# Design review: a minibinder against CML7

The target was the probable calcium-binding protein CML7, from Mesangiospermae.

Target sequence: MGGKELSEEQVASMREAFSLFDTDGDGRIAPSELGVLMRSLGGNPTQAQLRDIAAQEKLTAPFDFPRFLDLMRAHLRPEPFDRPLRDAFRVLDKDASGTVSVADLRHVLTSIGEKLEPHEFDEWIREVDVAPDGTIRYDDFIRRIVAK

Starting binder sequence: SEVESYRAQLRRFYRLLRRVRALERAAGSGRRRGLLRQIRWIVEGRIIYLSIARMLARERRAAQ

A model of the two together, with the target as the first chain:
Amino acid sequence: MGGKELSEEQVASMREAFSLFDTDGDGRIAPSELGVLMRSLGGNPTQAQLRDIAAQEKLTAPFDFPRFLDLMRAHLRPEPFDRPLRDAFRVLDKDASGTVSVADLRHVLTSIGEKLEPHEFDEWIREVDVAPDGTIRYDDFIRRIVAK
Amino acid sequence: SEVESYRAQLRRFYRLLRRVRALERAAGSGRRRGLLRQIRWIVEGRIIYLSIARMLARERRAAQ
Repeated sequence: MGGKELSEEQVASMREAFSLFDTDGDGRIAPSELGVLMRSLGGNPTQAQLRDIAAQEKLTAPFDFPRFLDLMRAHLRPEPFDRPLRDAFRVLDKDASGTVSVADLRHVLTSIGEKLEPHEFDEWIREVDVAPDGTIRYDDFIRRIVAK
Repeated sequence: SEVESYRAQLRRFYRLLRRVRALERAAGSGRRRGLLRQIRWIVEGRIIYLSIARMLARERRAAQ
């Protein structure tokens, strides 16, 4: 999608992302927020990449929504991460069942280093279709993310 | 290098997740809330991926 024509739905998503960070309501966002905007839209730029974009675009002042669309059209590379995510789930799914236990996910997401708080995990899992045996079908979860 | 640690990436995405959740709760109903929810799902998927990838990287180092 990057560098190509944007769909009406993509533009709507970009408008909502832009509105997330237009805290003054003045239609302008600081260059320092570019990374967060890109992450909201499926990108994962490094700090070095952000510096390179800012230099290439001479981005030194707050930008408006039309400028933001140009920046995203040129620089947003939202590679679908569904395959890497599926591969990660497959590592947890040792039996190749197509499922992962809620208990295993809770351990991974809440136990080590930078982590979800327990209540944040609980909020997430409420939206997921959990089978009676305490497992989820991770392809259903991934499809929900990608289908947007 | 251009590769950032999983910890740094997760810190940024957790902070973003909390910002998006707050805006989603404040948005009421309709298309705006639906689009904010889609953004939140993208962020959550990235967090889950990064968390599993970090776990695997730590296990690989421990086995050396």

All structures and outcomes here were predicted by a model, and none was verified by experiment.

## 1. Glutamine 9 to histidine

In the starting design, the first incumbent, Gln9 on helix 1 hydrogen-bonded to the target's Asn44. Substituting histidine was predicted to be neutral, and the incumbent stayed. His9 found no lasting partner, and binder Glu4, Arg12 and Phe13 lost contacts too. Binder Ile42 and Tyr49 newly met target Lys148 and Phe81, respectively, which may have compensated.

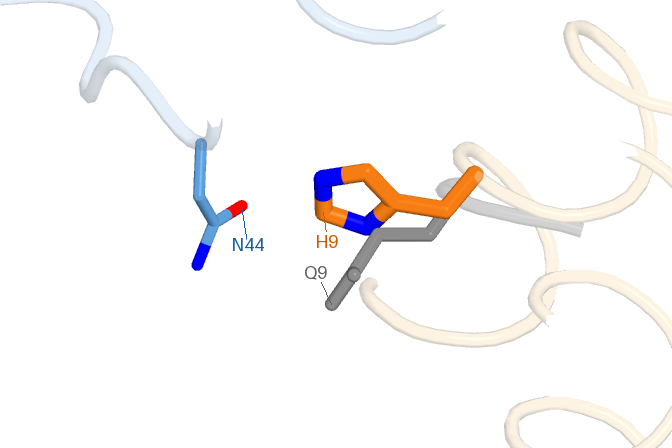
Glutamine 9 to histidine beside target Asn44, with the old side chain gray, the new one orange and the target's residue blue. The close-ups each come from a single predicted structure, whose polar contacts are dashed; the text counts only contacts that most of the models share.

## 2. Valine 43 to arginine

This candidate put arginine in place of Val43, a helix 2 residue with no consistent target contact. Predicted affinity was far lower, and valine was kept. The model could not place this binder reliably, so no contacts were available to explain the drop. Possibly a long, charged side chain could not be accommodated near the target's Met38 to Gly43 stretch.

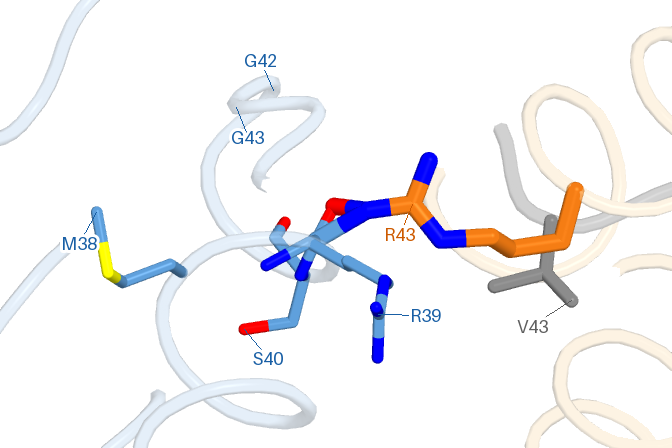
Valine 43 to arginine, with target Met38, Arg39, Ser40, Gly42 and Gly43.

## 3. Leucine 35 to isoleucine

Leu35, on the binder's second helix, rested against target Ala12 and Glu16. Its isomer left predicted affinity about the same and was not adopted. Ile35 kept those partners and added target Ser13, suggesting room for either branching pattern. Elsewhere, binder Trp41 reached target Ile145, while binder Arg54 lost its hydrogen bond to the backbone of target Ile112.

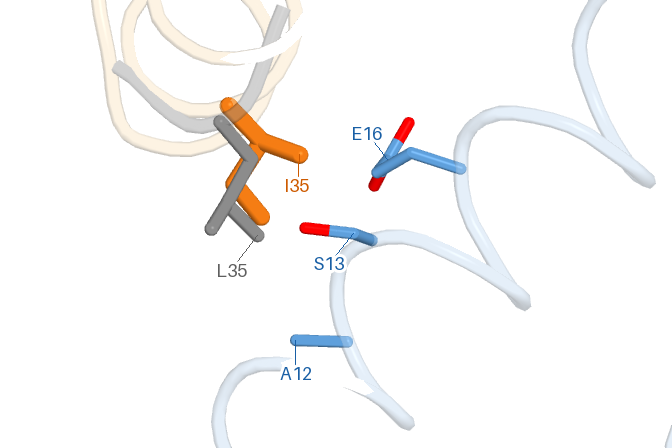
Leucine 35 to isoleucine, with target Ala12, Ser13 and Glu16.

## 4. Arginine 19 to leucine

Binder Arg19, on helix 1, lay against target Phe21 and formed a salt bridge with target Glu33. Leucine was predicted to weaken binding greatly, so the incumbent stood. No trustworthy bound arrangement emerged, leaving the cause uncertain. A hydrophobic side chain may have been poorly suited to a site beside the target's glutamate.

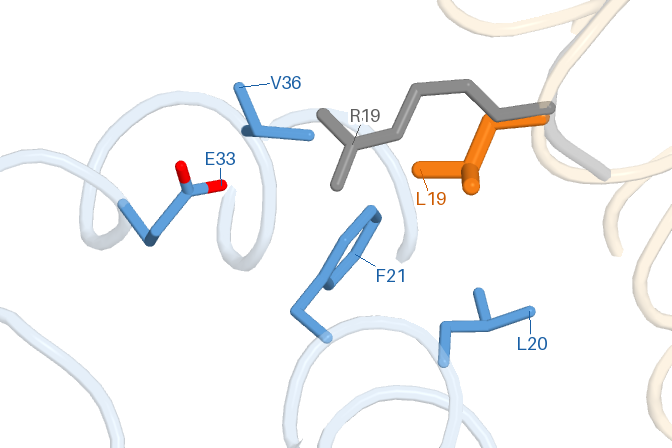
Arginine 19 to leucine, overlaid on the incumbent's pose, with target Leu20, Phe21, Glu33 and Val36.

## 5. Arginine 7 to glutamate

This substitution reversed the charge of Arg7, which sat early in helix 1 against target Glu114. It was expected to enhance affinity, and the candidate became the incumbent. Glu7 hydrogen-bonded to the backbone of Glu114, while binder Glu4 lost its bond to the backbone of target Gln47. A carboxylate can accept a hydrogen bond from a backbone amide, as arginine's side chain cannot, and this may have outweighed the cost of bringing acidic residues together.

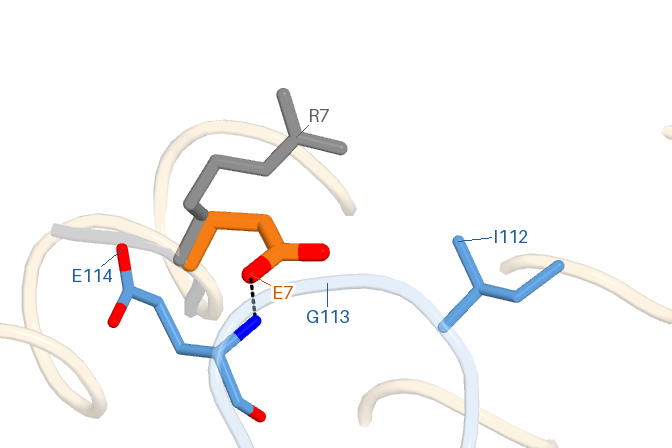
Arginine 7 to glutamate, with target Ile112, Gly113 and Glu114.

## 6. Tyrosine 14 to isoleucine

Tyr14 on helix 1 lay along the target loop residues Glu114, Lys115 and Leu116, hydrogen-bonding to the backbone of Leu116. Isoleucine was predicted to strengthen binding greatly, and it joined Glu7 in a new incumbent.

Ile14 touched the same residues without the hydrogen bond. Binder Glu7 now nestled against target Gly113 and Glu114, and binder Arg18 lost a bond to the backbone of target Lys115 but gained packing with target Glu120. The smaller, branched side chain probably let helix 1 fit the loop more closely.

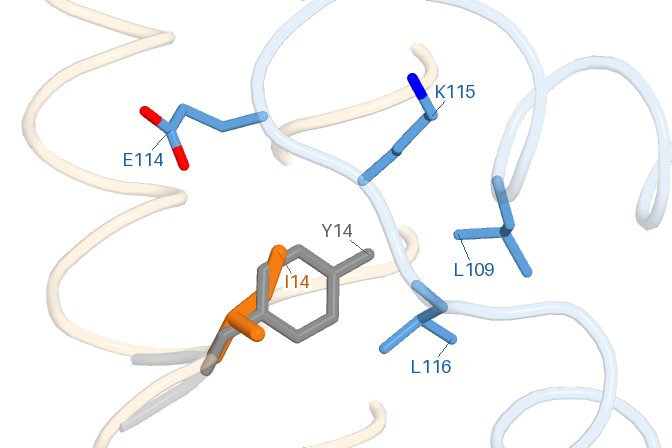
Tyrosine 14 to isoleucine, with target Leu109, Glu114, Lys115 and Leu116.

## 7. Arginine 21 to histidine

Arg21 on helix 1 leaned on target Glu123, formed a salt bridge with it and hydrogen-bonded to the backbone of target Glu120. With histidine, the binder was about as likely to bind, by the model, and arginine was retained. His21 only grazed Glu123, so the lost polar contacts apparently contributed little, perhaps because water competed for them.

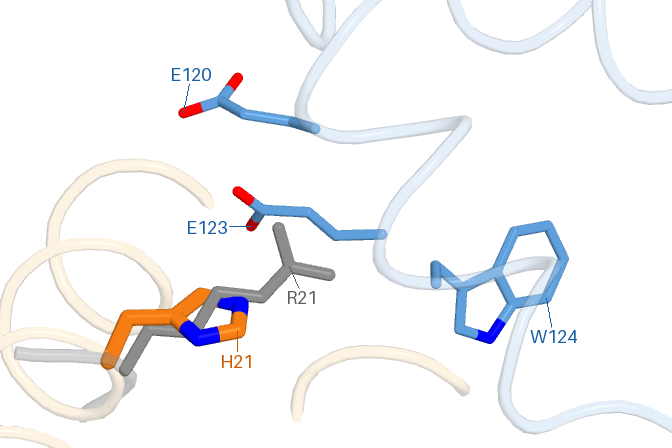
Arginine 21 to histidine, with target Glu120, Glu123 and Trp124.

## 8. Arginine 32 to lysine

In the incumbent, Arg32 on helix 2 contacted target Leu20. Lysine was predicted to be neutral and was not carried forward. Lys32 still met Leu20, and binder Ile47 picked up a contact with target Leu116. Lysine's long aliphatic stem presumably served as well as arginine's.

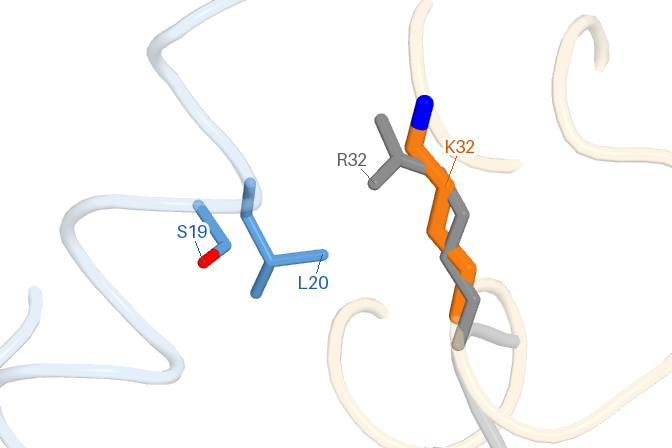
Arginine 32 to lysine, with target Ser19 and Leu20.

## 9. Arginine 32 to glutamine

Glutamine removed the charge from the same binder position beside target Leu20. Predicted affinity was essentially unchanged, and the incumbent remained. Gln32 also preserved the contact. Together with lysine, this suggested that the position needed some side-chain length against the leucine more than a positive charge.

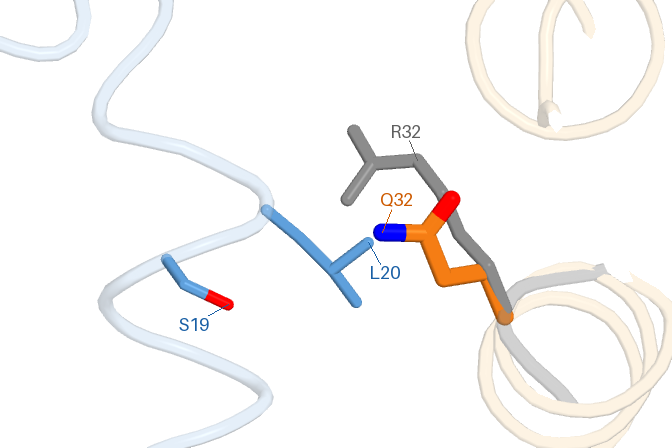
Arginine 32 to glutamine, with target Ser19 and Leu20.

## 10. Leucine 23 to tyrosine

Leu23, late in helix 1, touched target Phe21. Tyrosine was expected neither to enhance nor to reduce affinity, so leucine stayed. Tyr23 instead lay against target Leu20 and hydrogen-bonded to its backbone, apparently an even exchange for the Phe21 contact.

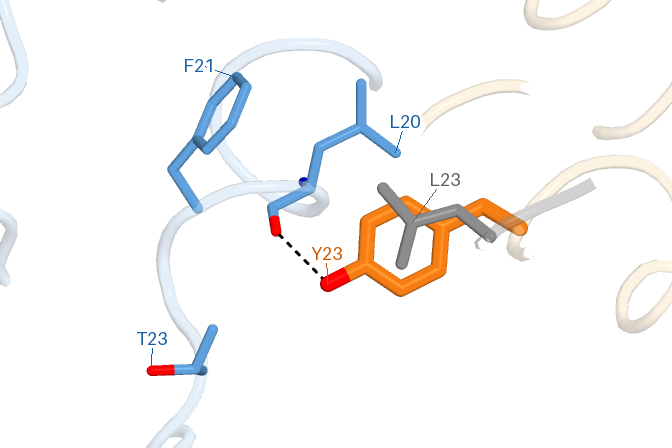
Leucine 23 to tyrosine, with target Leu20, Phe21 and Thr23.

## 11. Isoleucine 52 to valine

Binder Ile52, on helix 2, sat against Ala88 and Leu92 of a target helix. Shortening it to valine was predicted to be neutral, and the incumbent held. Val52 kept those neighbours and added target Val91, while packing was lost between binder Met55 and target Leu92, and between binder Arg21 and target Glu123. This hydrophobic patch seemed to accept either branched side chain.

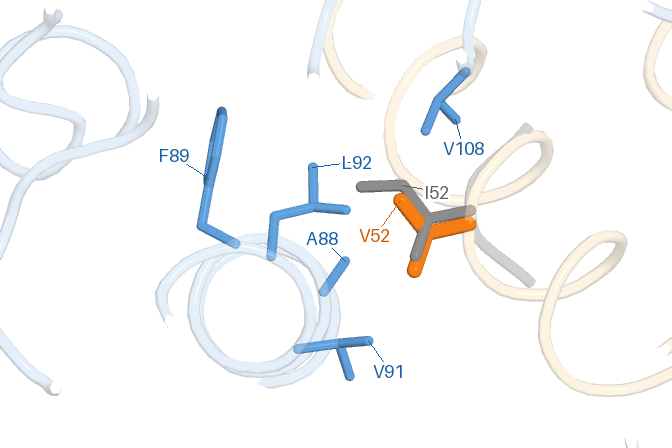
Isoleucine 52 to valine, with target Ala88, Phe89, Val91, Leu92 and Val108.

## 12. Arginine 19 to serine

The incumbent's Arg19, on helix 1, still formed its salt bridge with target Glu33. With serine, predicted affinity was about level, and the substitution was not adopted. Ser19 gave up the bridge and merely brushed target Leu20.

The bridge therefore appeared dispensable here, making its loss alone a doubtful explanation for candidate 4. Leucine's hydrophobicity or shape may have mattered more. However, serine was tried with Glu7 and Ile14 already in the binder, which could have made the position more forgiving.

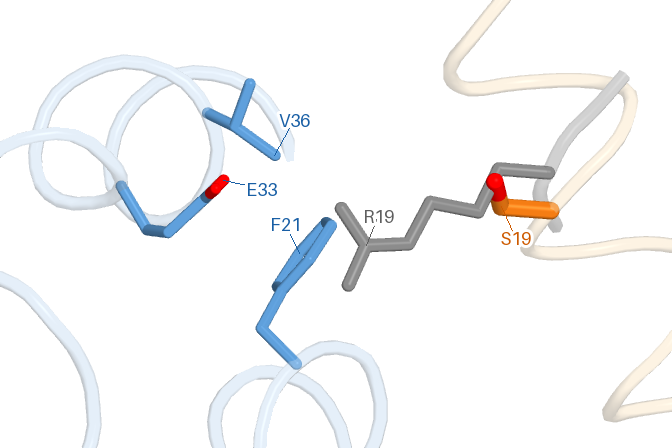
Arginine 19 to serine, with target Phe21, Glu33 and Val36.

## 13. Leucine 23 to tryptophan

This candidate placed tryptophan where binder Leu23 met target Phe21. It was no more or less likely to bind, by the model, and was set aside. Trp23 spanned target Leu20 and Phe21, while target Leu116 lost contact with binder Ile14 and gained it with binder Ile47. The site seemed to have room for the large ring without rewarding it.

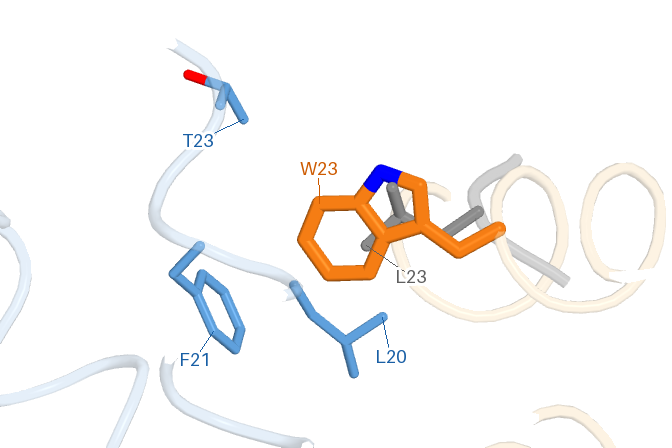
Leucine 23 to tryptophan, with target Leu20, Phe21 and Thr23.

## 14. Leucine 56 to isoleucine

Leu56, toward the end of helix 2, rested on target Val91. Isoleucine was predicted to leave binding much as it was, and leucine was kept. Ile56 made the same contact, which probably depended little on where the side chain branched.

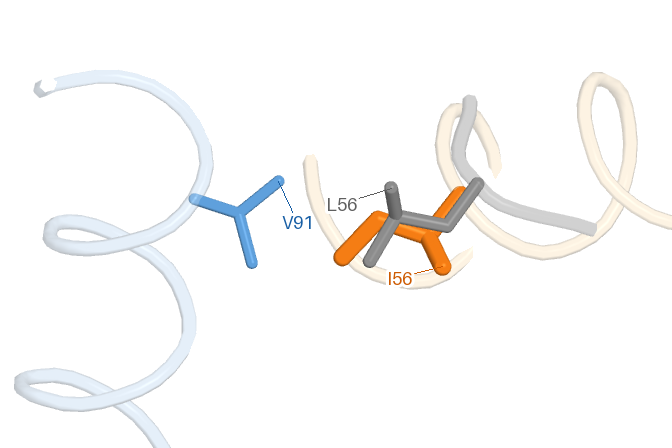
Leucine 56 to isoleucine, with target Val91.

## 15. Leucine 23 to phenylalanine

Here a purely nonpolar ring replaced binder Leu23, the helix 1 neighbour of target Phe21. The substitution was predicted to be neutral and was not taken up. Phe23 shifted onto target Ser19 and Leu20. Since each aromatic residue tried had found different contacts with a similar result, the position probably lay on a permissive edge of the interface.

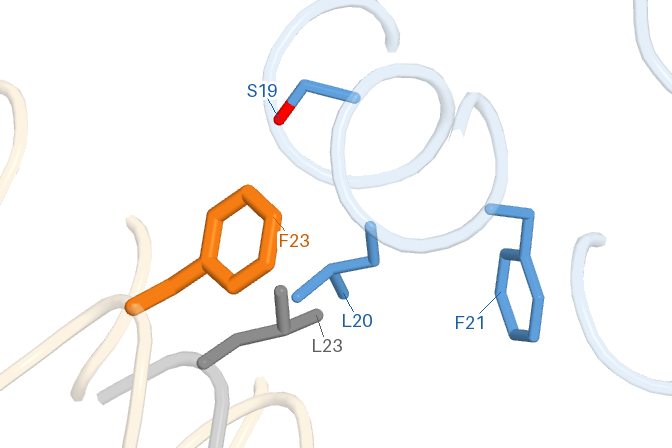
Leucine 23 to phenylalanine, with target Ser19, Leu20 and Phe21.

## 16. Tryptophan 41 to leucine

Trp41 on helix 2 hydrogen-bonded to target Glu127 and lay against target Arg144. Leucine was expected to have little effect on affinity, and the incumbent stayed. Leu41 kept the Arg144 contact but lost the hydrogen bond.

Nearby changes may have balanced that loss. Binder Gln38 gained hydrogen bonds to the backbones of target Arg144 and Ile145, and binder Glu44 no longer sat near the like-charged target Glu127, although binder Arg37 now approached the positive Arg144.

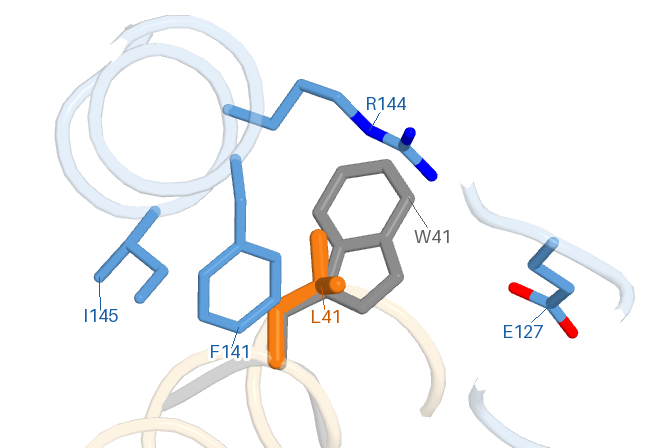
Tryptophan 41 to leucine, with target Glu127, Phe141, Arg144 and Ile145.

## The resulting design

Candidate 6 ranked best overall, combining arginine 7 to glutamate with tyrosine 14 to isoleucine. Its predicted affinity was far higher than the starting design's, and its interface was modelled with confidence.

Final binder sequence: SEVESYEAQLRRFIRLLRRVRALERAAGSGRRRGLLRQIRWIVEGRIIYLSIARMLARERRAAQ

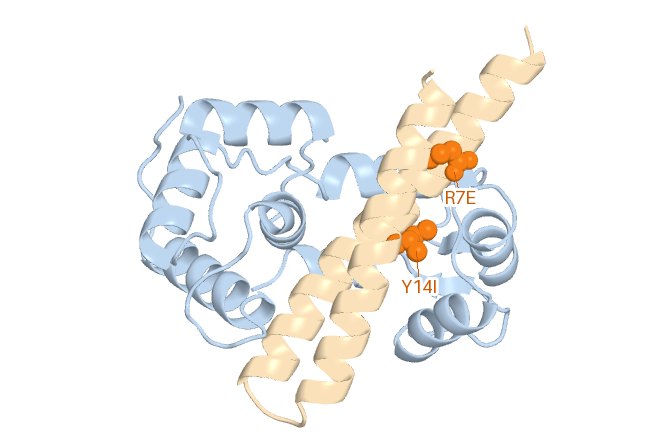
The whole final complex, with the target pale blue, the binder pale orange and the substituted binder side chains Glu7 and Ile14 as orange spheres.

## What CML7 wants from a binder

The predictions favored a close fit between helix 1 and the target's Gly113 to Leu116 loop. Isoleucine was much preferred to the bulkier tyrosine at binder position 14, and glutamate, able to bond to the loop backbone, was preferred to arginine at position 7. Binder Arg11 and Arg18 flanked this fit with salt bridges to target Glu114 and Glu120, respectively.

Helix 2 supplied the main hydrophobic surface in the model. Binder Ile48 sat among target Leu85, Phe89, Leu109, Trp124 and Phe141, and binder Tyr49 covered target Phe81, Pro84 and Leu85. Neither was varied, so the case for keeping them rested on contacts alone. The branched hydrophobic residues tried at binder positions 35, 52 and 56 were interchangeable, and positions 9, 21, 23, 32 and 41 tolerated their substitutions without predicted gain.

The predictions strongly disfavored arginine in place of the binder's small Val43, even though that valine had no consistent target contact. They also disfavored leucine at binder position 19, where a polar side chain, arginine or serine, appeared the safer choice.